Q: The target is a Eubacterium sce7726 family protein, possibly one domain of it: MLYDKDIREPLFDFLDDIYLTNRIIEEKQMGCSRADVVMVTPLAIYGIEIKSDADTYARLKRQVRDYDNFYDYNYVVVGTSHAYHIQEHVPDYWGIITVEQKKQ
The starting binder is a nanobody: QVQLQESGGGLVQAGGSLRLSCAASGSSIEDYPAGWYRQAPGKQREFVAISKGLISRYAGSVKGRFTISRDNAKNTVYLQMNSLEPEDTAVYYCNVIMGIDQYWGQGTQVTVSA

Predicted starting complex, target first:
Amino acid sequence: MLYDKDIREPLFDFLDDIYLTNRIIEEKQMGCSRADVVMVTPLAIYGIEIKSDADTYARLKRQVRDYDNFYDYNYVVVGTSHAYHIQEHVPDYWGIITVEQKKQ
Amino acid sequence: QVQLQESGGGLVQAGGSLRLSCAASGSSIEDYPAGWYRQAPGKQREFVAISKGLISRYAGSVKGRFTISRDNAKNTVYLQMNSLEPEDTAVYYCNVIMGIDQYWGQGTQVTVSA
Repeated sequence: MLYDKDIREPLFDFLDDIYLTNRIIEEKQMGCSRADVVMVTPLAIYGIEIKSDADTYARLKRQVRDYDNFYDYNYVVVGTSHAYHIQEHVPDYWGIITVEQKKQ
Repeated sequence: QVQLQESGGGLVQAGGSLRLSCAASGSSIEDYPAGWYRQAPGKQREFVAISKGLISRYAGSVKGRFTISRDNAKNTVYLQMNSLEPEDTAVYYCNVIMGIDQYWGQGTQVTVSA
């Protein structure tokens, strides 16, 4: 089972290699919601929602609206086993980032 | 300095599957982002998928249908493409990012017939 603590470190390592100049802001207020991660690059501001295995999707529709209003591009981050279902809950233009659970 | 060689493209009917391979030589790609882009005629090259370690990212148009994976022992990255549609027709390019440098393969043609 993937928890938030299992996701952030590998995610930020990945982002540093893709977006060579970036600044990460965690838990950023956006209207009545709070973004899990905001990444600022020279060209754009990215919203990044983390849905750990412990999370429900109950508020995701409202969150998507808030992210779309505040950021240029948005990602959702989920465990690989949840990737099929997340596409029903975010617009097609959102990026999907998956996290594998480490195997023994 | 790394060289990338794609393979596995071809002609397939809609609904079918293909697995693309990108074999790297010269340097290990294990510690670097590696992925796939595609370019249809008359269009700009577009992102498909990329991975590093436990993290993968997919374009919205291929989510749920395509899976990126790696075999680090063979220094190879794969793209499993399922539920193919005619709109997936393109030349598919392998890409590896090593700091400020990006490396590309020559591409492999994928054609999906209705």
Where do they meet?

A: The binder's CDR2 pairs backbone to backbone with the target's I96, T98 and E100, and its side chains reach a helical surface bearing P10, F14, D17 and I18. Numbering is sequential along each chain, not an antibody scheme. Every structure and effect on binding here is computed, not measured.

Q: Binder K52 forms salt bridges with target D13 and D17. Does K52G weaken the interaction?

A: Yes, the predicted interaction is far weaker, and no reliable pose emerges. Glycine removes the whole side chain and may leave CDR2 too flexible.

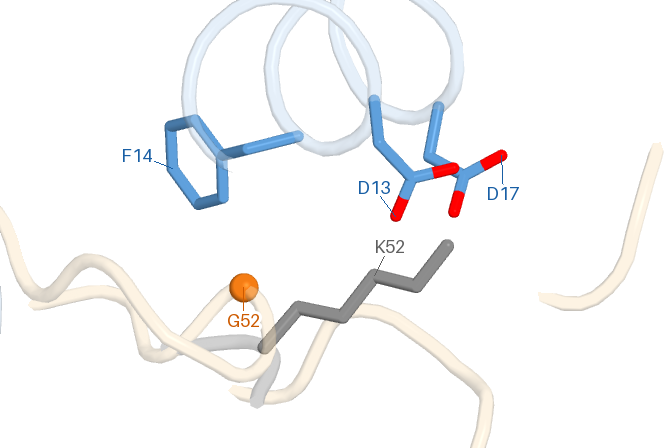
K52G laid onto the earlier pose near D13, F14 and D17, with the old side chain gray, the new residue orange and target residues blue. The close-ups each come from a single predicted structure, whose polar contacts are dashed; the text counts only contacts that most of the models share.

Q: Binder S51 only grazes target F14. Is the S51W version a better binder?

A: No, it is predicted to be much poorer, and its placement is uncertain. There may be no room for tryptophan's double ring.

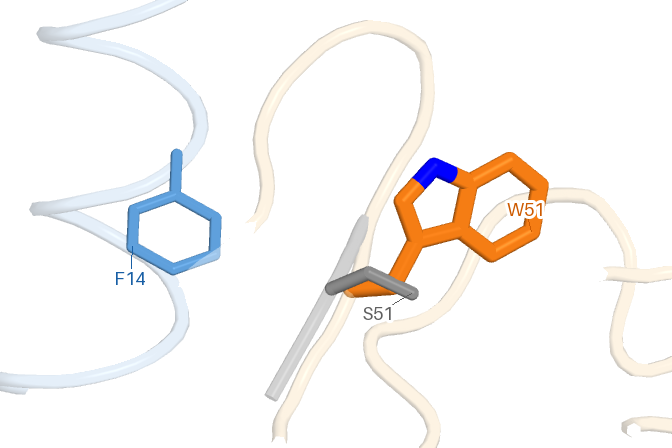
S51W beside target F14.

Q: Binder L54 touches target E100 and K102, with a backbone hydrogen bond to E100. Does L54F compromise binding?

A: Yes, predicted binding drops sharply. Phenylalanine keeps those contacts and adds target P10 and V99, so the contacts don't explain the loss.

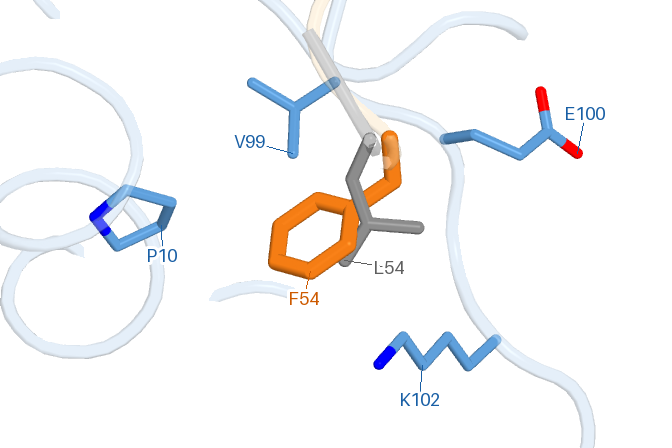
L54F with target P10, V99, E100 and K102.

Q: Binder Y58 shares a backbone hydrogen bond with target I96. Is Y58L an improvement or a regression?

A: A predicted improvement, and this becomes the working design. Leucine only brushes I96 and the hydrogen bond is gone, which leaves the gain unexplained.

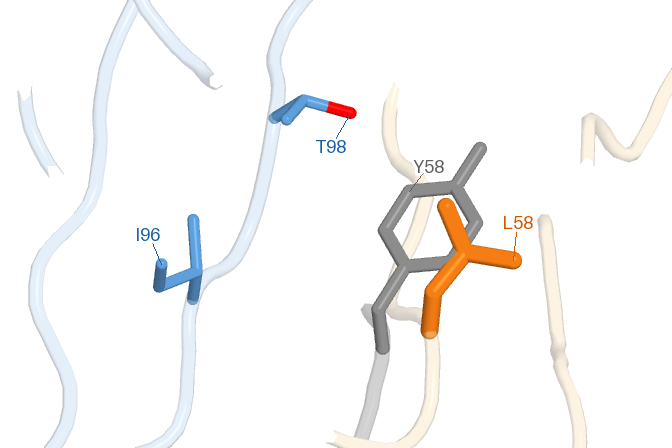
Y58L beside target I96 and T98.

Q: Binder I55 sits against the target's hydrophobic P10, L11, F14 and V99. Does I55F weaken the interaction?

A: Yes, the modelled interaction weakens greatly. The ring touches the same residues, but binder K52 loses its salt bridge to target D13. In this design, the added bulk may displace neighbouring residues.

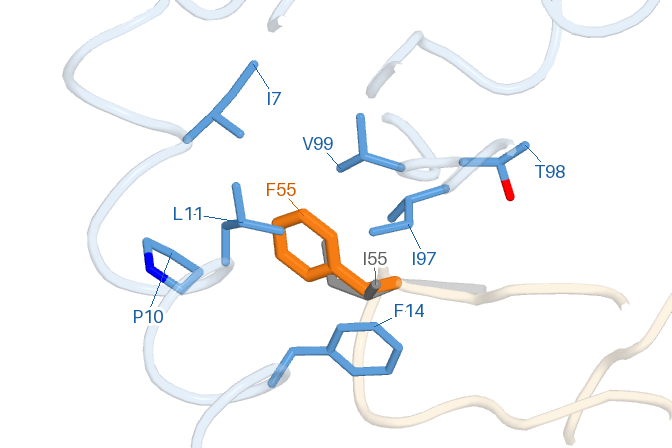
I55F among target P10, L11, F14 and V99.

Q: Binder L54 lies against target E100 and K102, and I55 on that hydrophobic patch. Does L54I/I55W make a better binder?

A: No, a far poorer one is predicted. I54 trades target K102 for V99, W55 adds target I97, and the pose shifts. Binder I50 leaves target F14, and the bridge to D13 breaks. Tryptophan's size is a plausible cause, though neither edit is isolated.

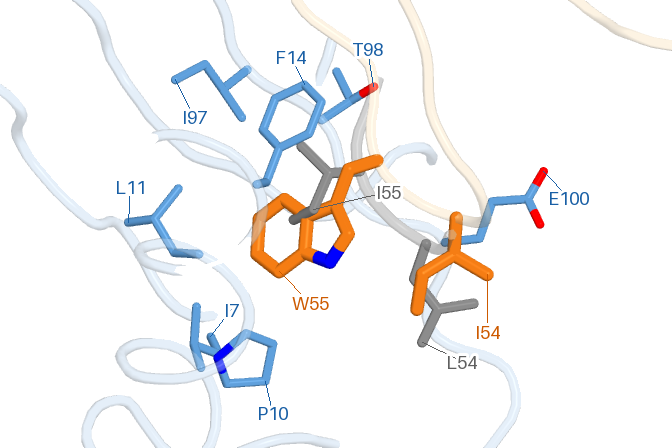
L54I/I55W with target P10, F14, I97 and E100.

Q: Starting from those same two residues and contacts, does L54E/I55V compromise binding?

A: Yes, expected binding falls steeply, with no dependable pose. Glutamate might be repelled by target E100, but this design alone can't separate the edits.

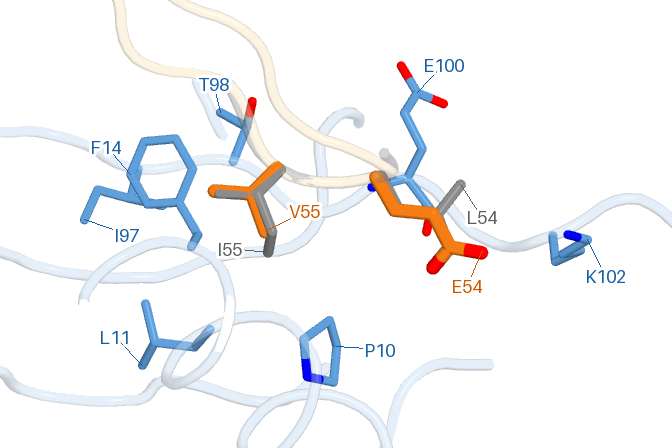
L54E/I55V laid onto the earlier pose near target P10, F14, E100 and K102.

Q: And I55V alone, trimming the side chain that meets target P10, L11, F14 and V99: improvement or regression?

A: A computed improvement, so I55V joins Y58L in the working design. Valine touches just P10 and F14, and its compact, branched shape may settle more easily. That points to L54E as the likely problem in the previous pair.

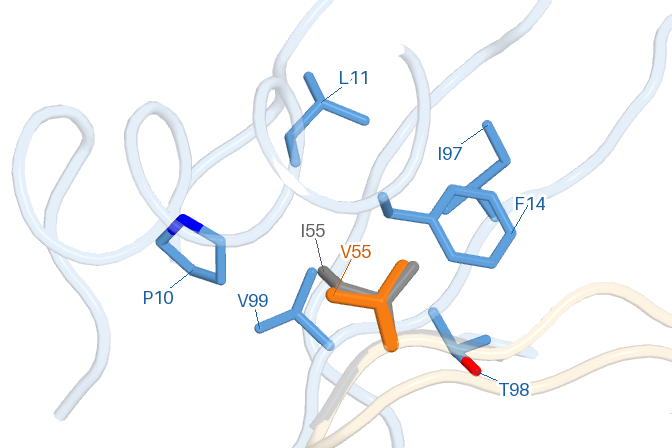
I55V among target P10, L11, F14 and V99.

Q: Binder I50 rests on target F14 and I18, and V55 on P10 and F14. Does I50L/V55L weaken the interaction?

A: Yes, the prediction is much weaker. L50 keeps only I18, while L55 adds target L11, I97 and V99. Binder K63 gains target Q87, but binder P33 loses I18 and the D13 bridge breaks. The leucines, which branch farther from the backbone, may fit the helical surface less well.

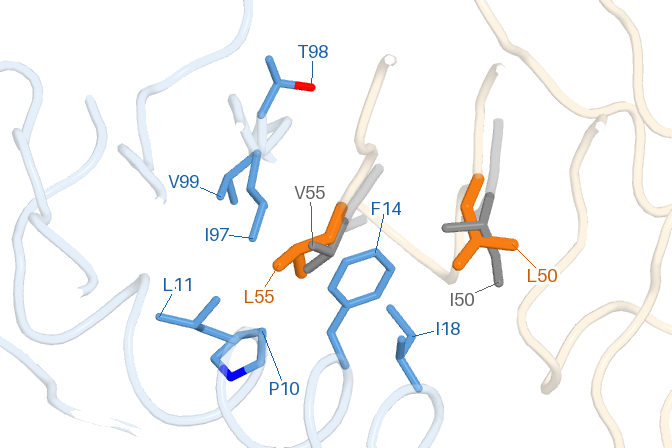
I50L/V55L with target P10, F14, I18 and V99.

Q: Binder L54 contacts target E100 and K102, while R57 hydrogen-bonds to target Y75 and leans on Y75 and I97. Is L54R/R57M a better binder?

A: Yes, it is predicted to be better, and both edits enter the working design. R54 adds a hydrogen bond to the E100 backbone. M57 gives up the bond to Y75 but touches target F14, Y19, Y75 and I97, a largely aromatic patch that plausibly suits a flexible, nonpolar side chain. Binder L58 regains the backbone bond to target I96, and binder K63 bonds to the backbone of P91 and D92, although the D13 bridge and I50's contact with F14 are lost. Either edit, or both, could be responsible.

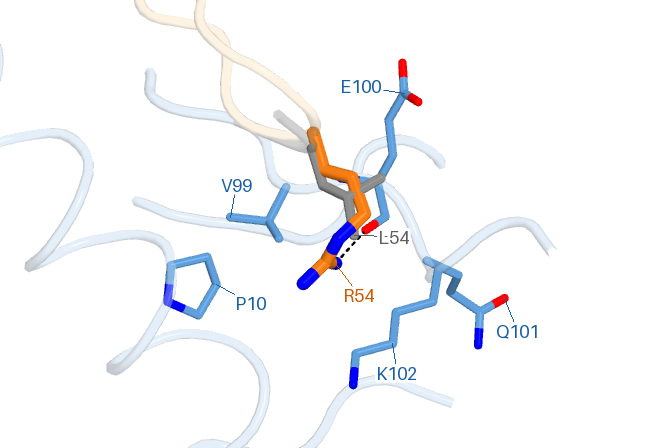
L54R with target P10, V99, E100 and K102.

Q: Binder V55 touches target P10 and F14, and M57 that aromatic patch. Does V55I/M57W compromise binding?

A: Yes, severely, by prediction. I55 adds target V99 and binder I50 recovers F14, but W57 loses target Y19. A rigid ring may follow this surface less well than methionine.

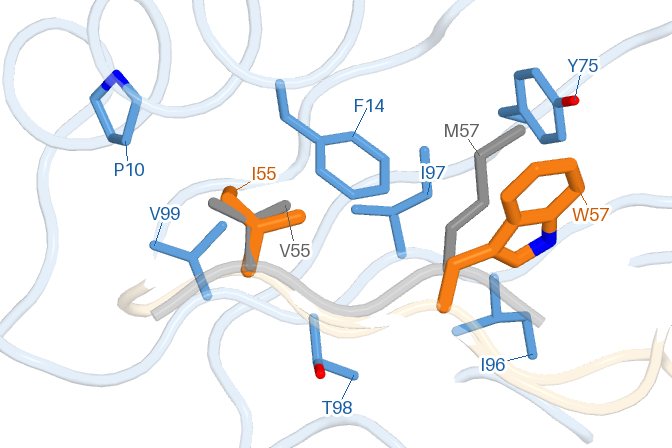
V55I/M57W with target F14, Y75, I97 and V99.

Q: With binder V55 on target P10 and F14, and L58 bonded to the I96 backbone, is V55I/L58I an improvement or a regression?

A: Neither; it is modelled as on par, and the working design stays. I55 again adds target V99 and I58 keeps the backbone bond, while binder K63 loses its bond to P91. This suggests that M57W drives the preceding loss.

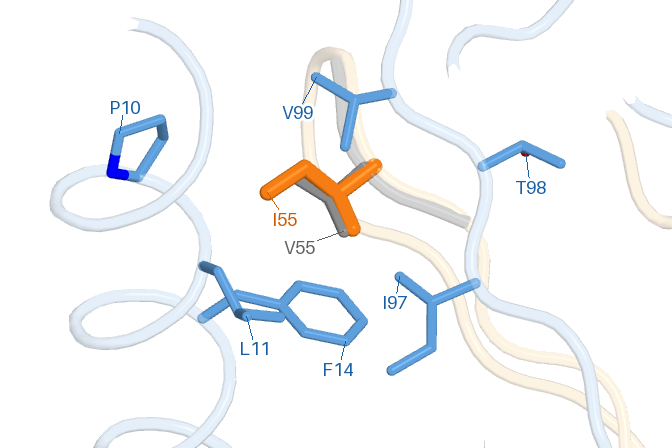
V55I near target P10, F14 and V99.

Q: Binder P33, in CDR1, touches target D17 and I18. K52 lies on F14 and forms a salt bridge with D17. Does P33A/K52R weaken the interaction?

A: No, the predicted interaction is essentially unaffected, and neither edit is kept. Alanine barely reaches I18, while arginine preserves lysine's charge and contacts, which may be enough.

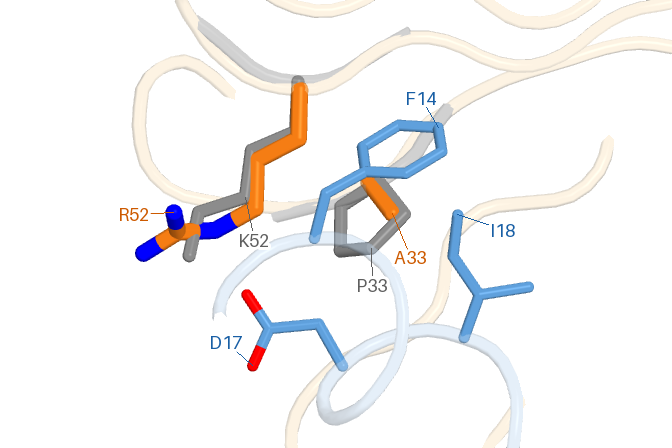
P33A/K52R with target F14, D17 and I18.

Q: K52N removes that charge facing target D17. Is this version a better binder?

A: No, the two are predicted to be on par, so K52 stays. Asparagine loses the salt bridge but still touches target F14, and binder R54 picks up P10. The bridge appears dispensable in this design.

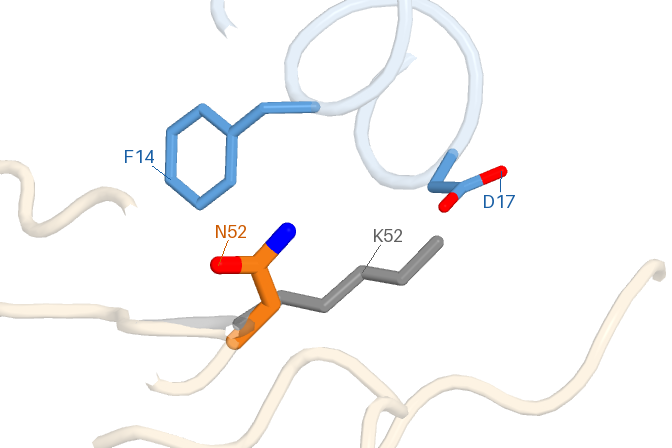
K52N beside target F14 and D17.

Q: Binder L58 pairs with the backbone of target I96. Does the reversion L58Y compromise binding?

A: No, its computed binding matches the working design, which keeps leucine. Tyrosine holds the bond and also rests against I96. Leucine's earlier advantage seems to depend on the surrounding residues.

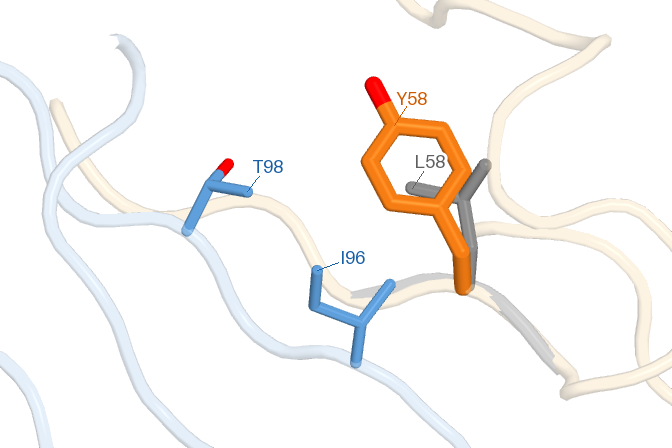
L58Y beside target I96 and T98.

Q: Binder K52 meets target F14 and D17, and V55 meets P10 and F14. Is K52S/V55F an improvement or a regression?

A: Neither; predicted binding is level, and the edits aren't carried forward. S52 keeps F14, and F55 adds target L11, I97 and V99. Binder R54 shifts its packing from target E100 to V99, and binder I100 leaves target L20. Phenylalanine is costly at 55 earlier, so the smaller residue at 52, or the edits adopted since, may help accommodate it.

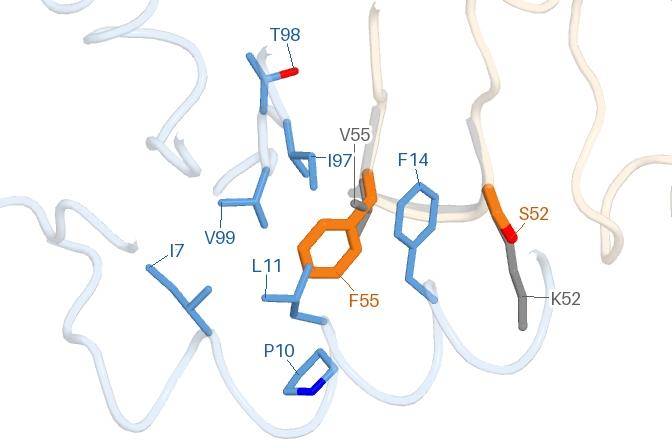
K52S/V55F with target P10, L11, F14, I97 and V99.

Q: In CDR3, binder I100 touches target L20. Does I100Y weaken the interaction?

A: No, the modelled interaction is about the same, and isoleucine stays. Tyrosine also lies against L20, so either side chain probably offers enough nonpolar surface.

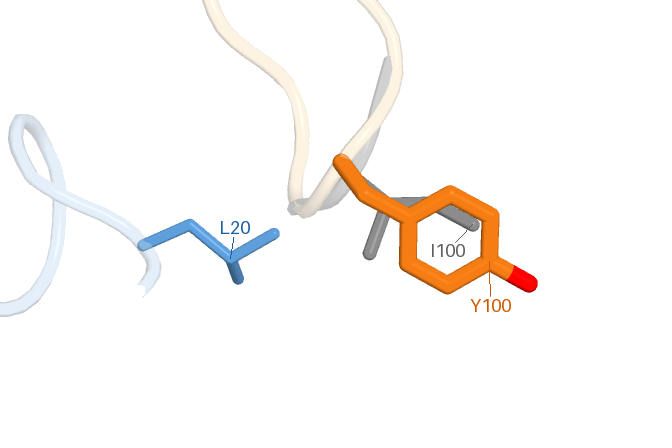
I100Y beside target L20.

Q: Which design comes out best overall?

A: The one carrying L54R/I55V/R57M/Y58L, predicted to bind far better than the start, with a confidently modelled interface: QVQLQESGGGLVQAGGSLRLSCAASGSSIEDYPAGWYRQAPGKQREFVAISKGRVSMLAGSVKGRFTISRDNAKNTVYLQMNSLEPEDTAVYYCNVIMGIDQYWGQGTQVTVSA

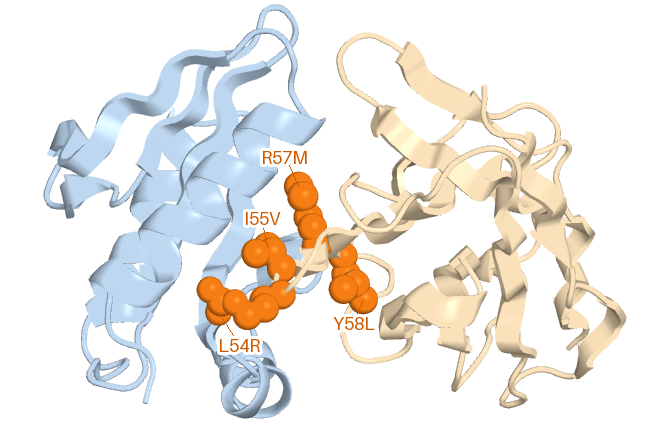
The final complex, with the target pale blue, the binder pale orange and the side chains of L54R/I55V/R57M/Y58L as orange spheres.

Q: What does this target want from a binder?

A: The predictions favor a CDR2 whose backbone at 54, 56 and 58 pairs with target E100, T98 and I96. They favor compact valine at 55 against target P10 and F14, and arginine at 54 together with methionine at 57, the latter on the aromatic patch. Leucine suits 58, though tyrosine matches it in the final setting. Around this core, binder P33, I50 and I97 cover target I18, binder I100 meets L20, and framework K63 hydrogen-bonds to the backbone of target P91, D92 and W94. In the later designs, binder position 52 keeps touching F14 but seems not to need a charge.

The predictions disfavor glycine at binder position 52, tryptophan at 51 and probably 57, and phenylalanine or, probably, glutamate at 54. Phenylalanine, tryptophan and leucine at 55 are risky: of the designs carrying one, only K52S/V55F holds level. Touching more of this target does not by itself improve predicted binding.